The target is a peptidase A2 domain-containing protein from Chloroflexota, and the sequence used here may be just one domain of it. The binding site spans several strands and an adjoining helix, and the binder was a helical minibinder of 67 residues.

Target sequence: MGTFRVQIEVGDPQGERFLAVEALVDTGATNTTLPSPLLASLGVTPHTTTVFELADGRELELGVGRTWVRVNGLQEFTQVVFASEGTEPILGAVTLEEMGLAVDPVKRRLQPVRKYLM

Starting binder: SRRLRRIKREQRRLLFRLMREGRSISEASEEFMRRIYELVDEGELDPRDQAIFYPLFFENLDEYEAQ

The predicted pose of the binder on its target:
């Protein structure tokens, strides 16, 4: 299944200011990952750091915080990983789940799904 | 660089035009950033300079609102 891009908006912690960016939808990525300069411009700071293991076995320590993300008229205060300035924004599986969105692989778009209490 | 300064001026003018036309901040940010992505794809803006425009959007918006 190929990846595709969507417009998202990333907001400040108070939900008052948003900036539109293009993000790669990647359900193989657990966490939404955003460029540190974007998050800094919105006044978002990490509340902790976490060690992530890269595909080649190297380890990388990155900041982790939370802020608002909007996509398709939905919004969530979601966990975001602070990546280097050149990193493409990635919309990850946790954020999609929180929003009740799934990938339509045929049409290469996000679609609503039913949420079940369980 | 002279090219980067030109792009900054063009983006400021774009944002001010969009706001004068009554576009929402969301719509304006979409157009502002879409143009940045186009400039990178066209080879006019170094991808390493893209991040400059995240804070610049808000700086330009603040400037517009202050006048």
């Amino acid at each position: 299944m190929g990846t595709f891009r969507v417009q998202i908006e990333v907001g400040d912690p108070q939900g008052e200011r948003f900036l539109a960016v293009e993000a790669l939808v990647d359900t193989g990525a657990t966490n939404t990952t955003l460029p540190s300069p974007l998050l800094a411009s919105l006044g978002v700071t990490p509340h902790t750091t976490t060690v992530f293991e890269l595909a080649d076995g190297r380890e990388l320590e990155l900041g982790v915080g939370r802020t608002w993300v909007r996509v398709n008229g939905l919004q969530e205060f979601t966990q975001v990983v602070f990546a280097s300035e050149g990193t493409e924004p990635i919309l990850g599986a946790v954020t999609l789940e929180e929003m009740g969105l799934a990938v339509d692989p045929v049409k290469r778009r996000l679609q609503p799904v039913r949420k079940y209490l369980m | 660089s002279r090219r980067l300064r030109r792009i900054k001026r063009e983006q400021r003018r774009l944002l001010f035009r969009l706001m004068r036309e009554g576009r929402s901040i969301s719509e304006a940010s979409e157009e502002f950033m879409r143009r940045i992505y186009e400039l990178v794809d066209e080879g006019e803006l170094d991808p390493r300079d893209q991040a400059i425009f995240y804070p610049l959007f808000f700086e330009n918006l603040d400037e517009y609102e202050a006048q």

On the target, the strands presented Gln7, Glu9 and the run from Arg17 to Glu22, while the helix presented Pro37, Leu38, Ser41 and Leu42. The binder met this surface with its second and third helices. All structures and binding effects described here were computed, and none was measured in a laboratory. Each variant was built on the best design so far, called the baseline, and compared with it.

## Variant 1: Y37K and D62Q

With Y37K and D62Q together, predicted affinity decreased. The binder's Tyr37 had rested against target Val21 and Glu22 and hydrogen-bonded to the Glu22 backbone. Lysine formed a salt bridge with Glu22 but gave up both Val21 and the backbone bond. In the third helix, neutral Gln62 lost the salt bridge that Asp62 had made with target Arg17. The new charge pair apparently did not cover these losses, and the starting design remained the baseline.

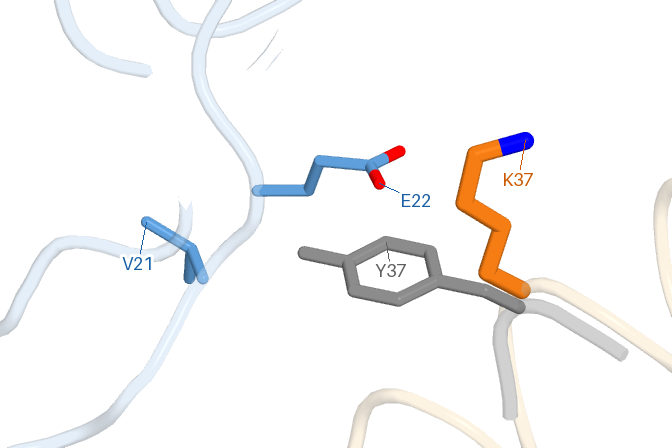
Y37K beside target Val21 and Glu22, with the old side chain in gray, the new one in orange and the target's residues in blue. Dashes in these pictures mark polar contacts in a single prediction; the description keeps to bonds found in a majority of the models.

## Variant 2: A51G

The single swap A51G was expected to reduce affinity. The methyl group of the binder's Ala51 had sat against target Pro37, which glycine only grazed. Glycine also tends to destabilize helices, so either lost packing or a looser third helix could explain the result. Alanine stayed.

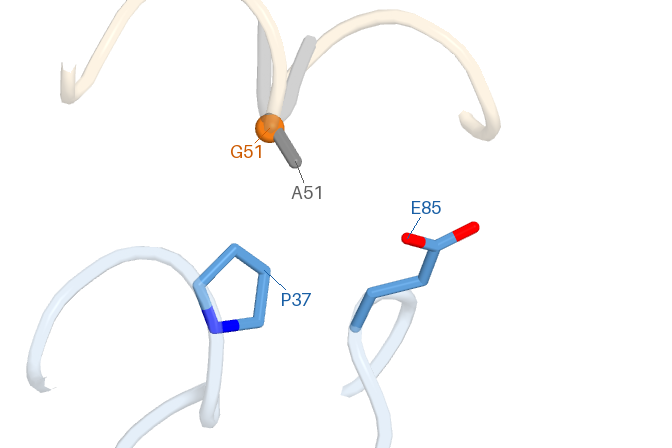
A51G near target Pro37 and Glu85.

## Variant 3: R48P

Predicted affinity increased with R48P. The binder's Arg48 had only brushed target Glu85, and proline made no lasting contact, so the interface does not explain the gain. Proline's rigid ring is often well accommodated near the start of a helix and may have steadied the third one. This variant became the baseline.

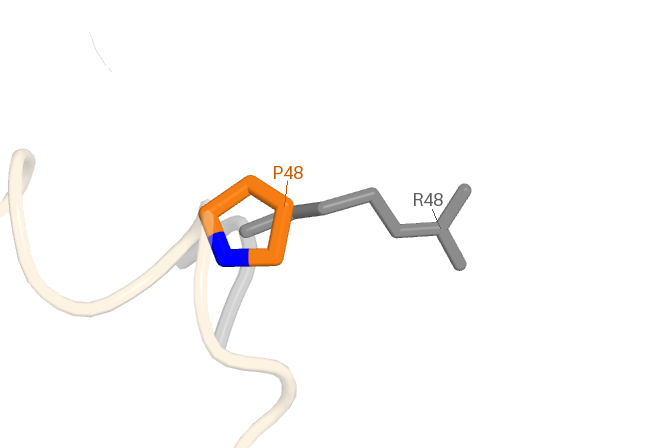
R48P, with no target residue close enough to be drawn.

## Variant 4: M33L and D62E

The variant carrying M33L and D62E was expected to be a much weaker binder. The binder's flexible Met33 had reached target Leu19, whereas the shorter, branched leucine merely skimmed Ala20 and Val21. Glu62 kept the negative charge but not the salt bridge to target Arg17, suggesting that side-chain length matters too. The binder also lost the hydrogen bond from Glu30 to target Gln7, and Tyr37 let go of target Glu22. Both swaps were dropped.

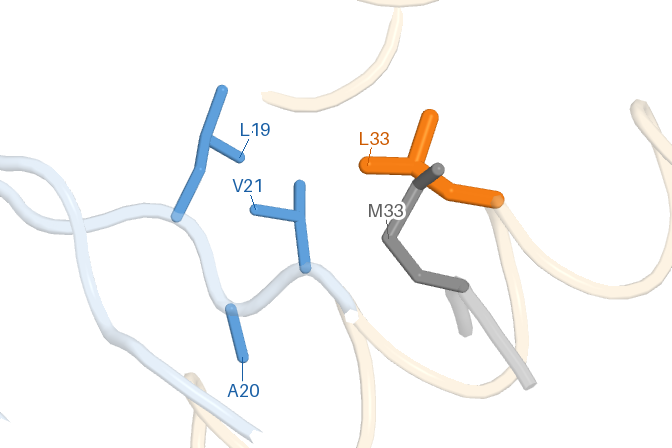
M33L beside target Leu19, Ala20 and Val21.

## Variant 5: I25N and E30R

Combining I25N with E30R was expected to enhance affinity. Binder position 25 had no steady contact with the target before or after. Arg30 gave up the glutamate's hydrogen bond to target Gln7, but lay against Gln7 and Ala20 and formed a salt bridge with Glu9. The binder's Met33 also gained contact with target Ala20, and Phe58 with Ser41. A positive charge near Glu9 is a plausible benefit, although neither swap can be credited alone. Both entered the baseline.

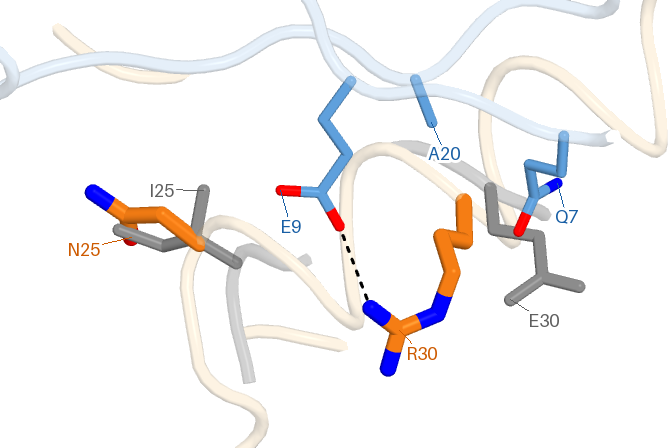
E30R and I25N, shown with target Gln7, Glu9 and Ala20.

## Variant 6: F57H and F58T

Predicted affinity fell sharply with F57H and F58T. The binder's Phe57 had leaned on target Leu19, and Phe58 had covered Arg17, Leu19, Ser41 and Leu42. The variant could not be placed on the target with confidence, so its contacts are unknown. Putting smaller, more polar side chains against these leucines probably removed much of the hydrophobic packing. The baseline kept both phenylalanines.

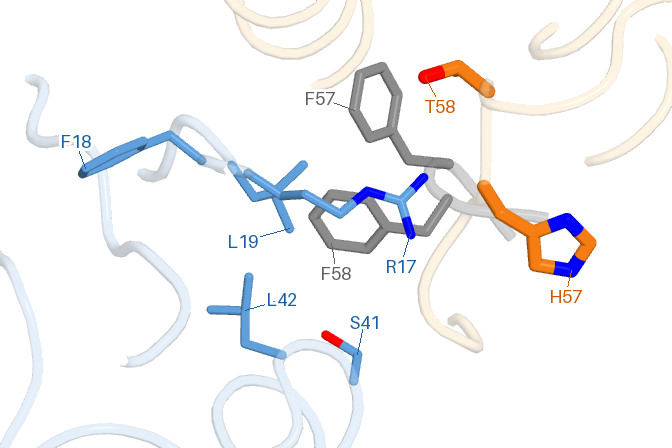
F58T and F57H laid onto the baseline's pose, with target Arg17, Phe18, Leu19, Ser41 and Leu42.

## Variant 7: A51K and F58T

The pairing of A51K and F58T was expected to reduce affinity greatly. The binder's Lys51 touched target Glu85 instead of Pro37. Thr58 hydrogen-bonded to the backbone of target Ser41 but lacked the ring's broad packing. Elsewhere, binder Asn25 gained contact with target Arg17 and a hydrogen bond to the Phe18 backbone, and Ser26 bonded to target Arg70. These additions seem to have been poor substitutes for buried nonpolar surface, and the variant was set aside.

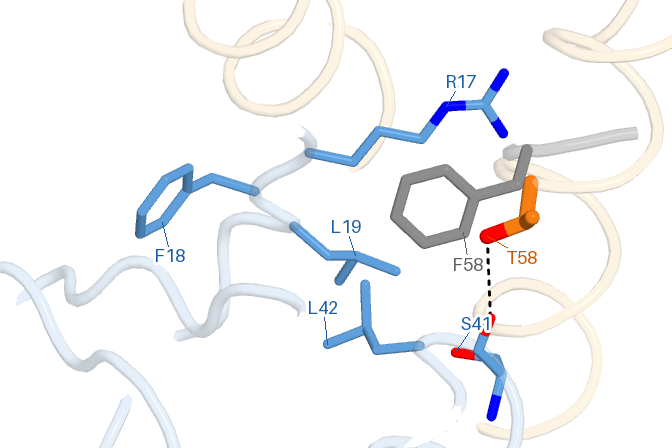
F58T among target Arg17, Phe18, Leu19, Ser41 and Leu42.

## Variant 8: L61E and D62A

L61E with D62A gave a large decrease in predicted affinity. The binder's Leu61 had lightly touched target Arg17, next to the Asp62 salt bridge. Neither new residue held on to the target, and the binder shifted its position. Moving the negative charge one residue along the helix points it in a different direction, which may be why it did not restore the bridge. The baseline stood.

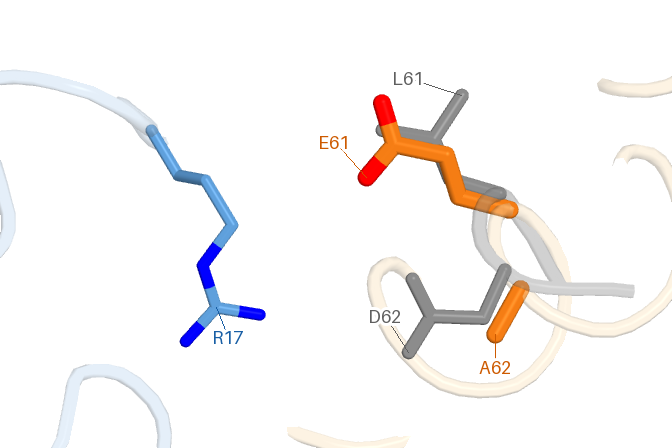
D62A and L61E near target Arg17.

## Variant 9: S26N and R30E

With S26N and R30E, the design was expected to be a far weaker binder. The binder's Ser26 had hydrogen-bonded to target Glu9, while the bulkier asparagine only grazed Glu9, Phe18 and Arg70. Glu30 recovered its hydrogen bond to target Gln7 but lost the Ala20 contact and the Glu9 salt bridge. Glu9 was thus deprived of its polar partners, a likely source of the drop. Neither swap was kept.

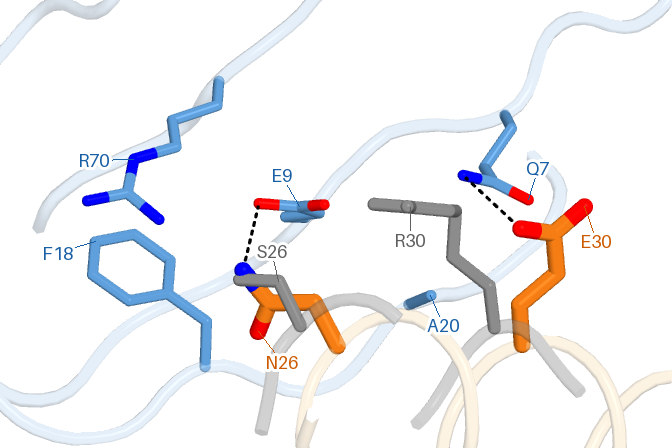
R30E and S26N, shown with target Gln7, Glu9, Phe18, Ala20 and Arg70.

## Variant 10: A28V and N60L

A28V and N60L together increased predicted affinity. Neither binder position made steady contact with the target before or after, so direct interactions offer no explanation. Both swaps added nonpolar bulk and may have improved packing within the binder. The pair was carried forward. In this new baseline, Arg30 still lay against target Gln7 and Ala20 but no longer showed the salt bridge to Glu9.

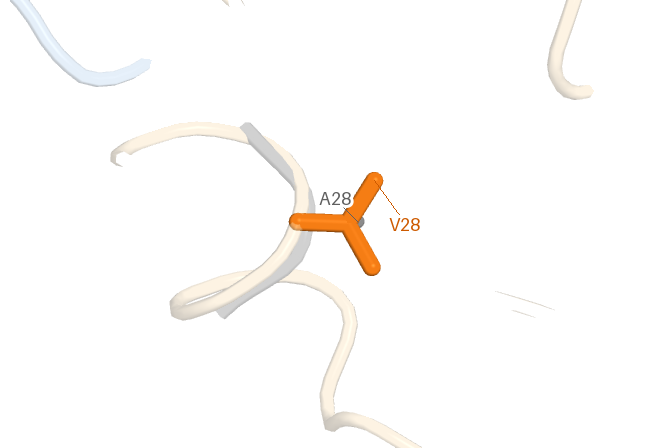
A28V, with no target residue near enough to appear.

## Variant 11: R30Q

Predicted affinity was essentially unchanged by R30Q. The binder's Gln30 stayed against target Gln7 and added a hydrogen bond to it, while losing arginine's contact with Ala20. The exchange appears to have been even, suggesting that this baseline did not need a positive charge here. Arg30 was retained.

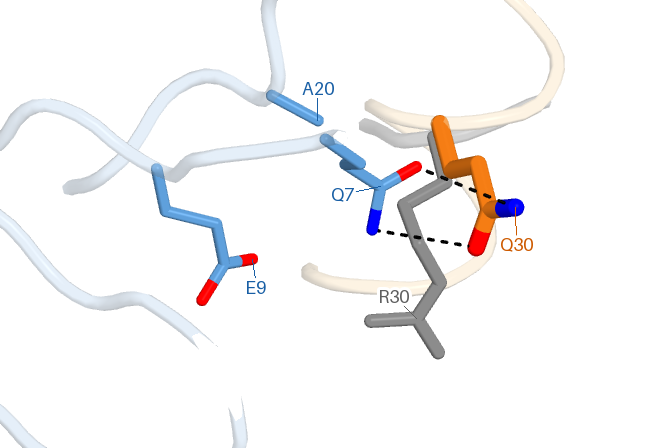
R30Q beside target Gln7, Glu9 and Ala20.

## Variant 12: Y37F and F58A

Y37F combined with F58A was expected to reduce affinity severely. The binder's Tyr37 had engaged target Val21 and Glu22, and Phe58 had spanned Arg17, Phe18, Leu19 and Leu42. No reliable bound arrangement emerged for the variant. Phenylalanine lacks the hydroxyl that tyrosine can offer the Glu22 backbone, and alanine cannot fill the space of a ring, so either swap could have contributed. Both were discarded.

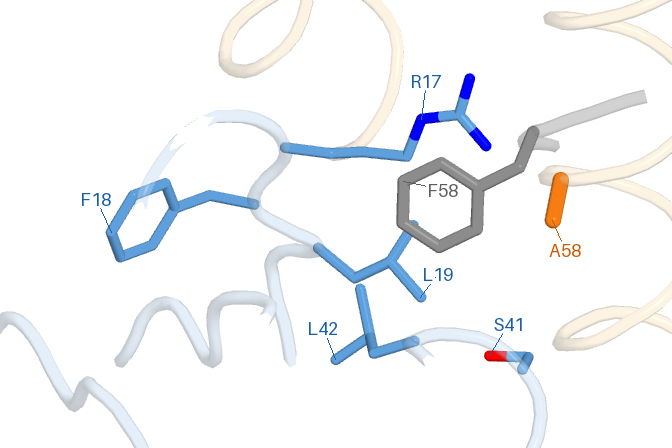
F58A among target Arg17, Phe18, Leu19, Ser41 and Leu42.

## Variant 13: F58Y

On its own, F58Y lowered predicted affinity sharply. The binder's Tyr58 still met target Arg17 and Phe18 and added a hydrogen bond to the Phe18 backbone, but it lost Leu19 and Leu42. Binder Ser29 also came away from Leu19. Accommodating the hydroxyl may have drawn the ring away from the leucines. Like threonine earlier, tyrosine gained a hydrogen bond at the expense of nonpolar packing, and Phe58 stayed.

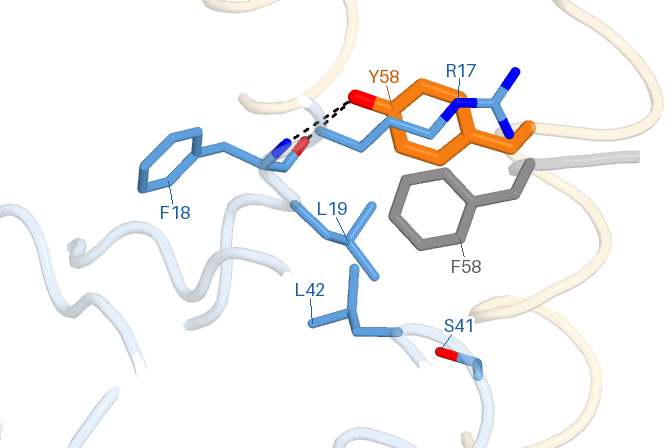
F58Y with target Arg17, Phe18, Leu19, Ser41 and Leu42.

## Variant 14: P55V and D62V

A much weaker binder was expected from P55V and D62V. The binder's Pro55 had fitted against target Ser41, which valine scarcely reached, and nonpolar Val62 could not pair with target Arg17. Replacing a proline within a helix may also alter its shape. The cost could not be divided between the swaps, and neither was adopted.

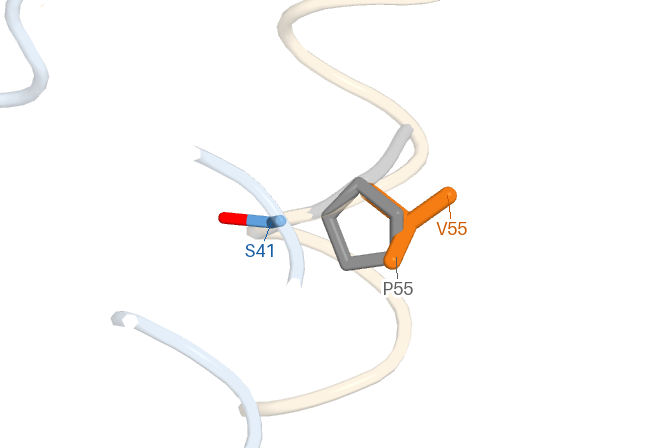
P55V next to target Ser41.

## Variant 15: Y54I

Y54I alone caused a steep decrease in predicted affinity. The ring of the binder's Tyr54 had bridged Leu19 on the target's strand and Pro37 and Leu38 on its helix. With isoleucine, the modelled binder found no dependable position. Since isoleucine is itself hydrophobic, the ring's reach and flat shape were probably what went missing. The baseline kept tyrosine.

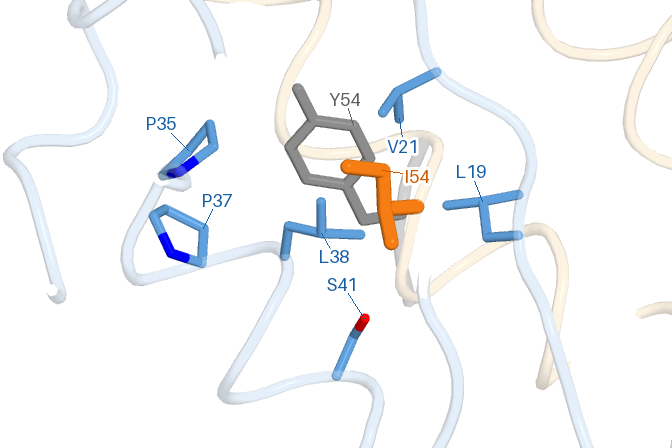
Y54I laid onto the baseline's pose, near target Leu19, Pro35, Pro37 and Leu38.

## Variant 16: E65M

E65M was expected to leave affinity about the same. This position near the binder's C-terminus had no stable contact with the target as either glutamate or methionine, which fits its indifference to the loss of charge. Glu65 remained.

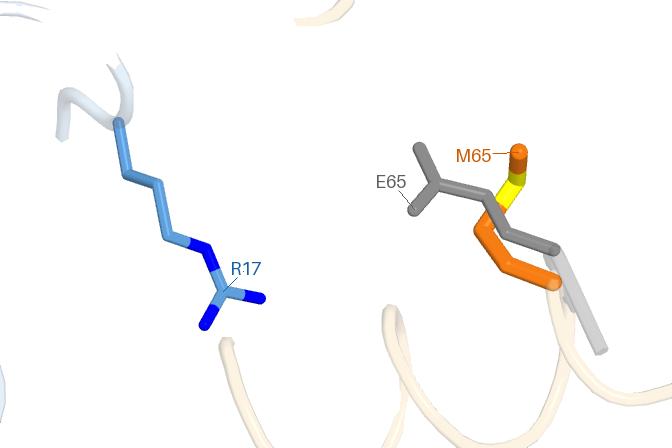
E65M, shown with target Arg17.

## Variant 17: R30E and L61I

With R30E and L61I, predicted affinity held roughly level. The binder's Glu30 kept contact with target Gln7 but not Ala20, and Ile61 brushed target Arg17 just as leucine had. Tolerance of R30E here points toward S26N as the costlier swap in variant 9, although the baselines differed and neither swap was tested alone. The baseline did not change.

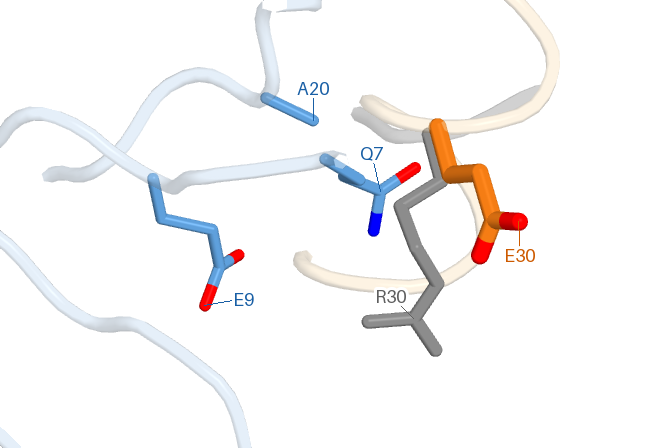
R30E near target Gln7, Glu9 and Ala20.

## Variant 18: P55Q and D62Q

P55Q with D62Q was expected to reduce affinity. The binder's Gln55 made only glancing contact with target Ser41, where proline had packed, and Gln62 lost the salt bridge to target Arg17. Polar side chains thus gave up the same interactions as the valines had, though with a smaller penalty. The swaps were not kept.

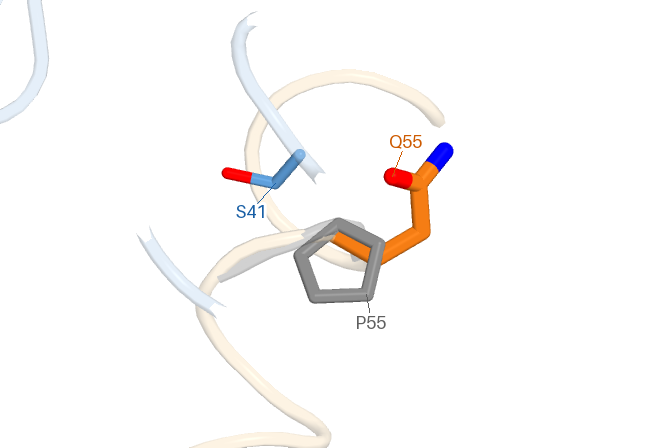
P55Q beside target Ser41.

## The resulting design

The best design overall was variant 10, carrying I25N, A28V, E30R, R48P and N60L. It was expected to be a much stronger binder than the starting design, and its interface was predicted with confidence. Of the changed residues, only Arg30 made steady contact with the target.

Final binder: SRRLRRIKREQRRLLFRLMREGRSNSEVSREFMRRIYELVDEGELDPPDQAIFYPLFFELLDEYEAQ

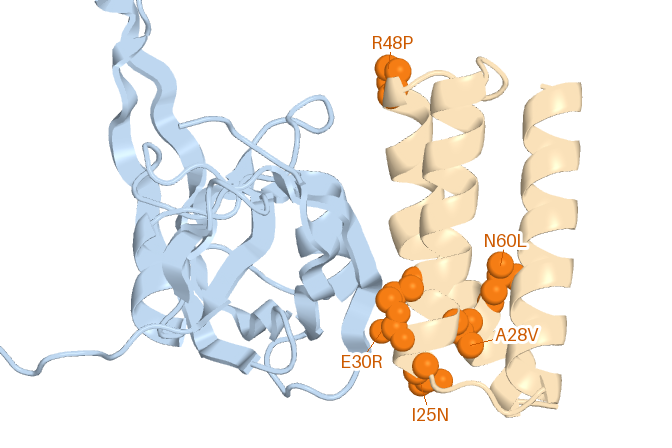
The final complex, with the target in pale blue, the binder in pale orange and the side chains that differ from the start as orange spheres.

## What this target wants

The predictions favor a binder that covers target Leu19 and the neighboring helix with large rings. The clearest evidence came from single swaps at binder positions 54 and 58: Tyr54 was strongly preferred to isoleucine, and Phe58 to tyrosine. A small side chain at Ala51, against target Pro37, was also preferred to none. Binder Met33 and Phe57 on target Leu19, and Pro55 on Ser41, appear worth keeping, though they were changed only in pairs.

Around this core, the models favor precisely placed polar groups: binder Ser26 for target Glu9, Tyr37 for the Glu22 backbone and Asp62 for Arg17. This evidence also comes from paired swaps, but every variant that replaced Asp62 lost the salt bridge and some predicted affinity, even with glutamate. Binder Ser29, which met target Leu19 and the Ala20 backbone, was never varied.

Binder position 30 accepted arginine, glutamine or glutamate in the best design, and position 65 accepted methionine. Pro48 and the Val28 and Leu60 pair show that predicted gains can also come from outside the contact surface. The predictions argue against shrinking the central rings, trading their packing for new hydrogen bonds, or moving the acidic group that meets target Arg17.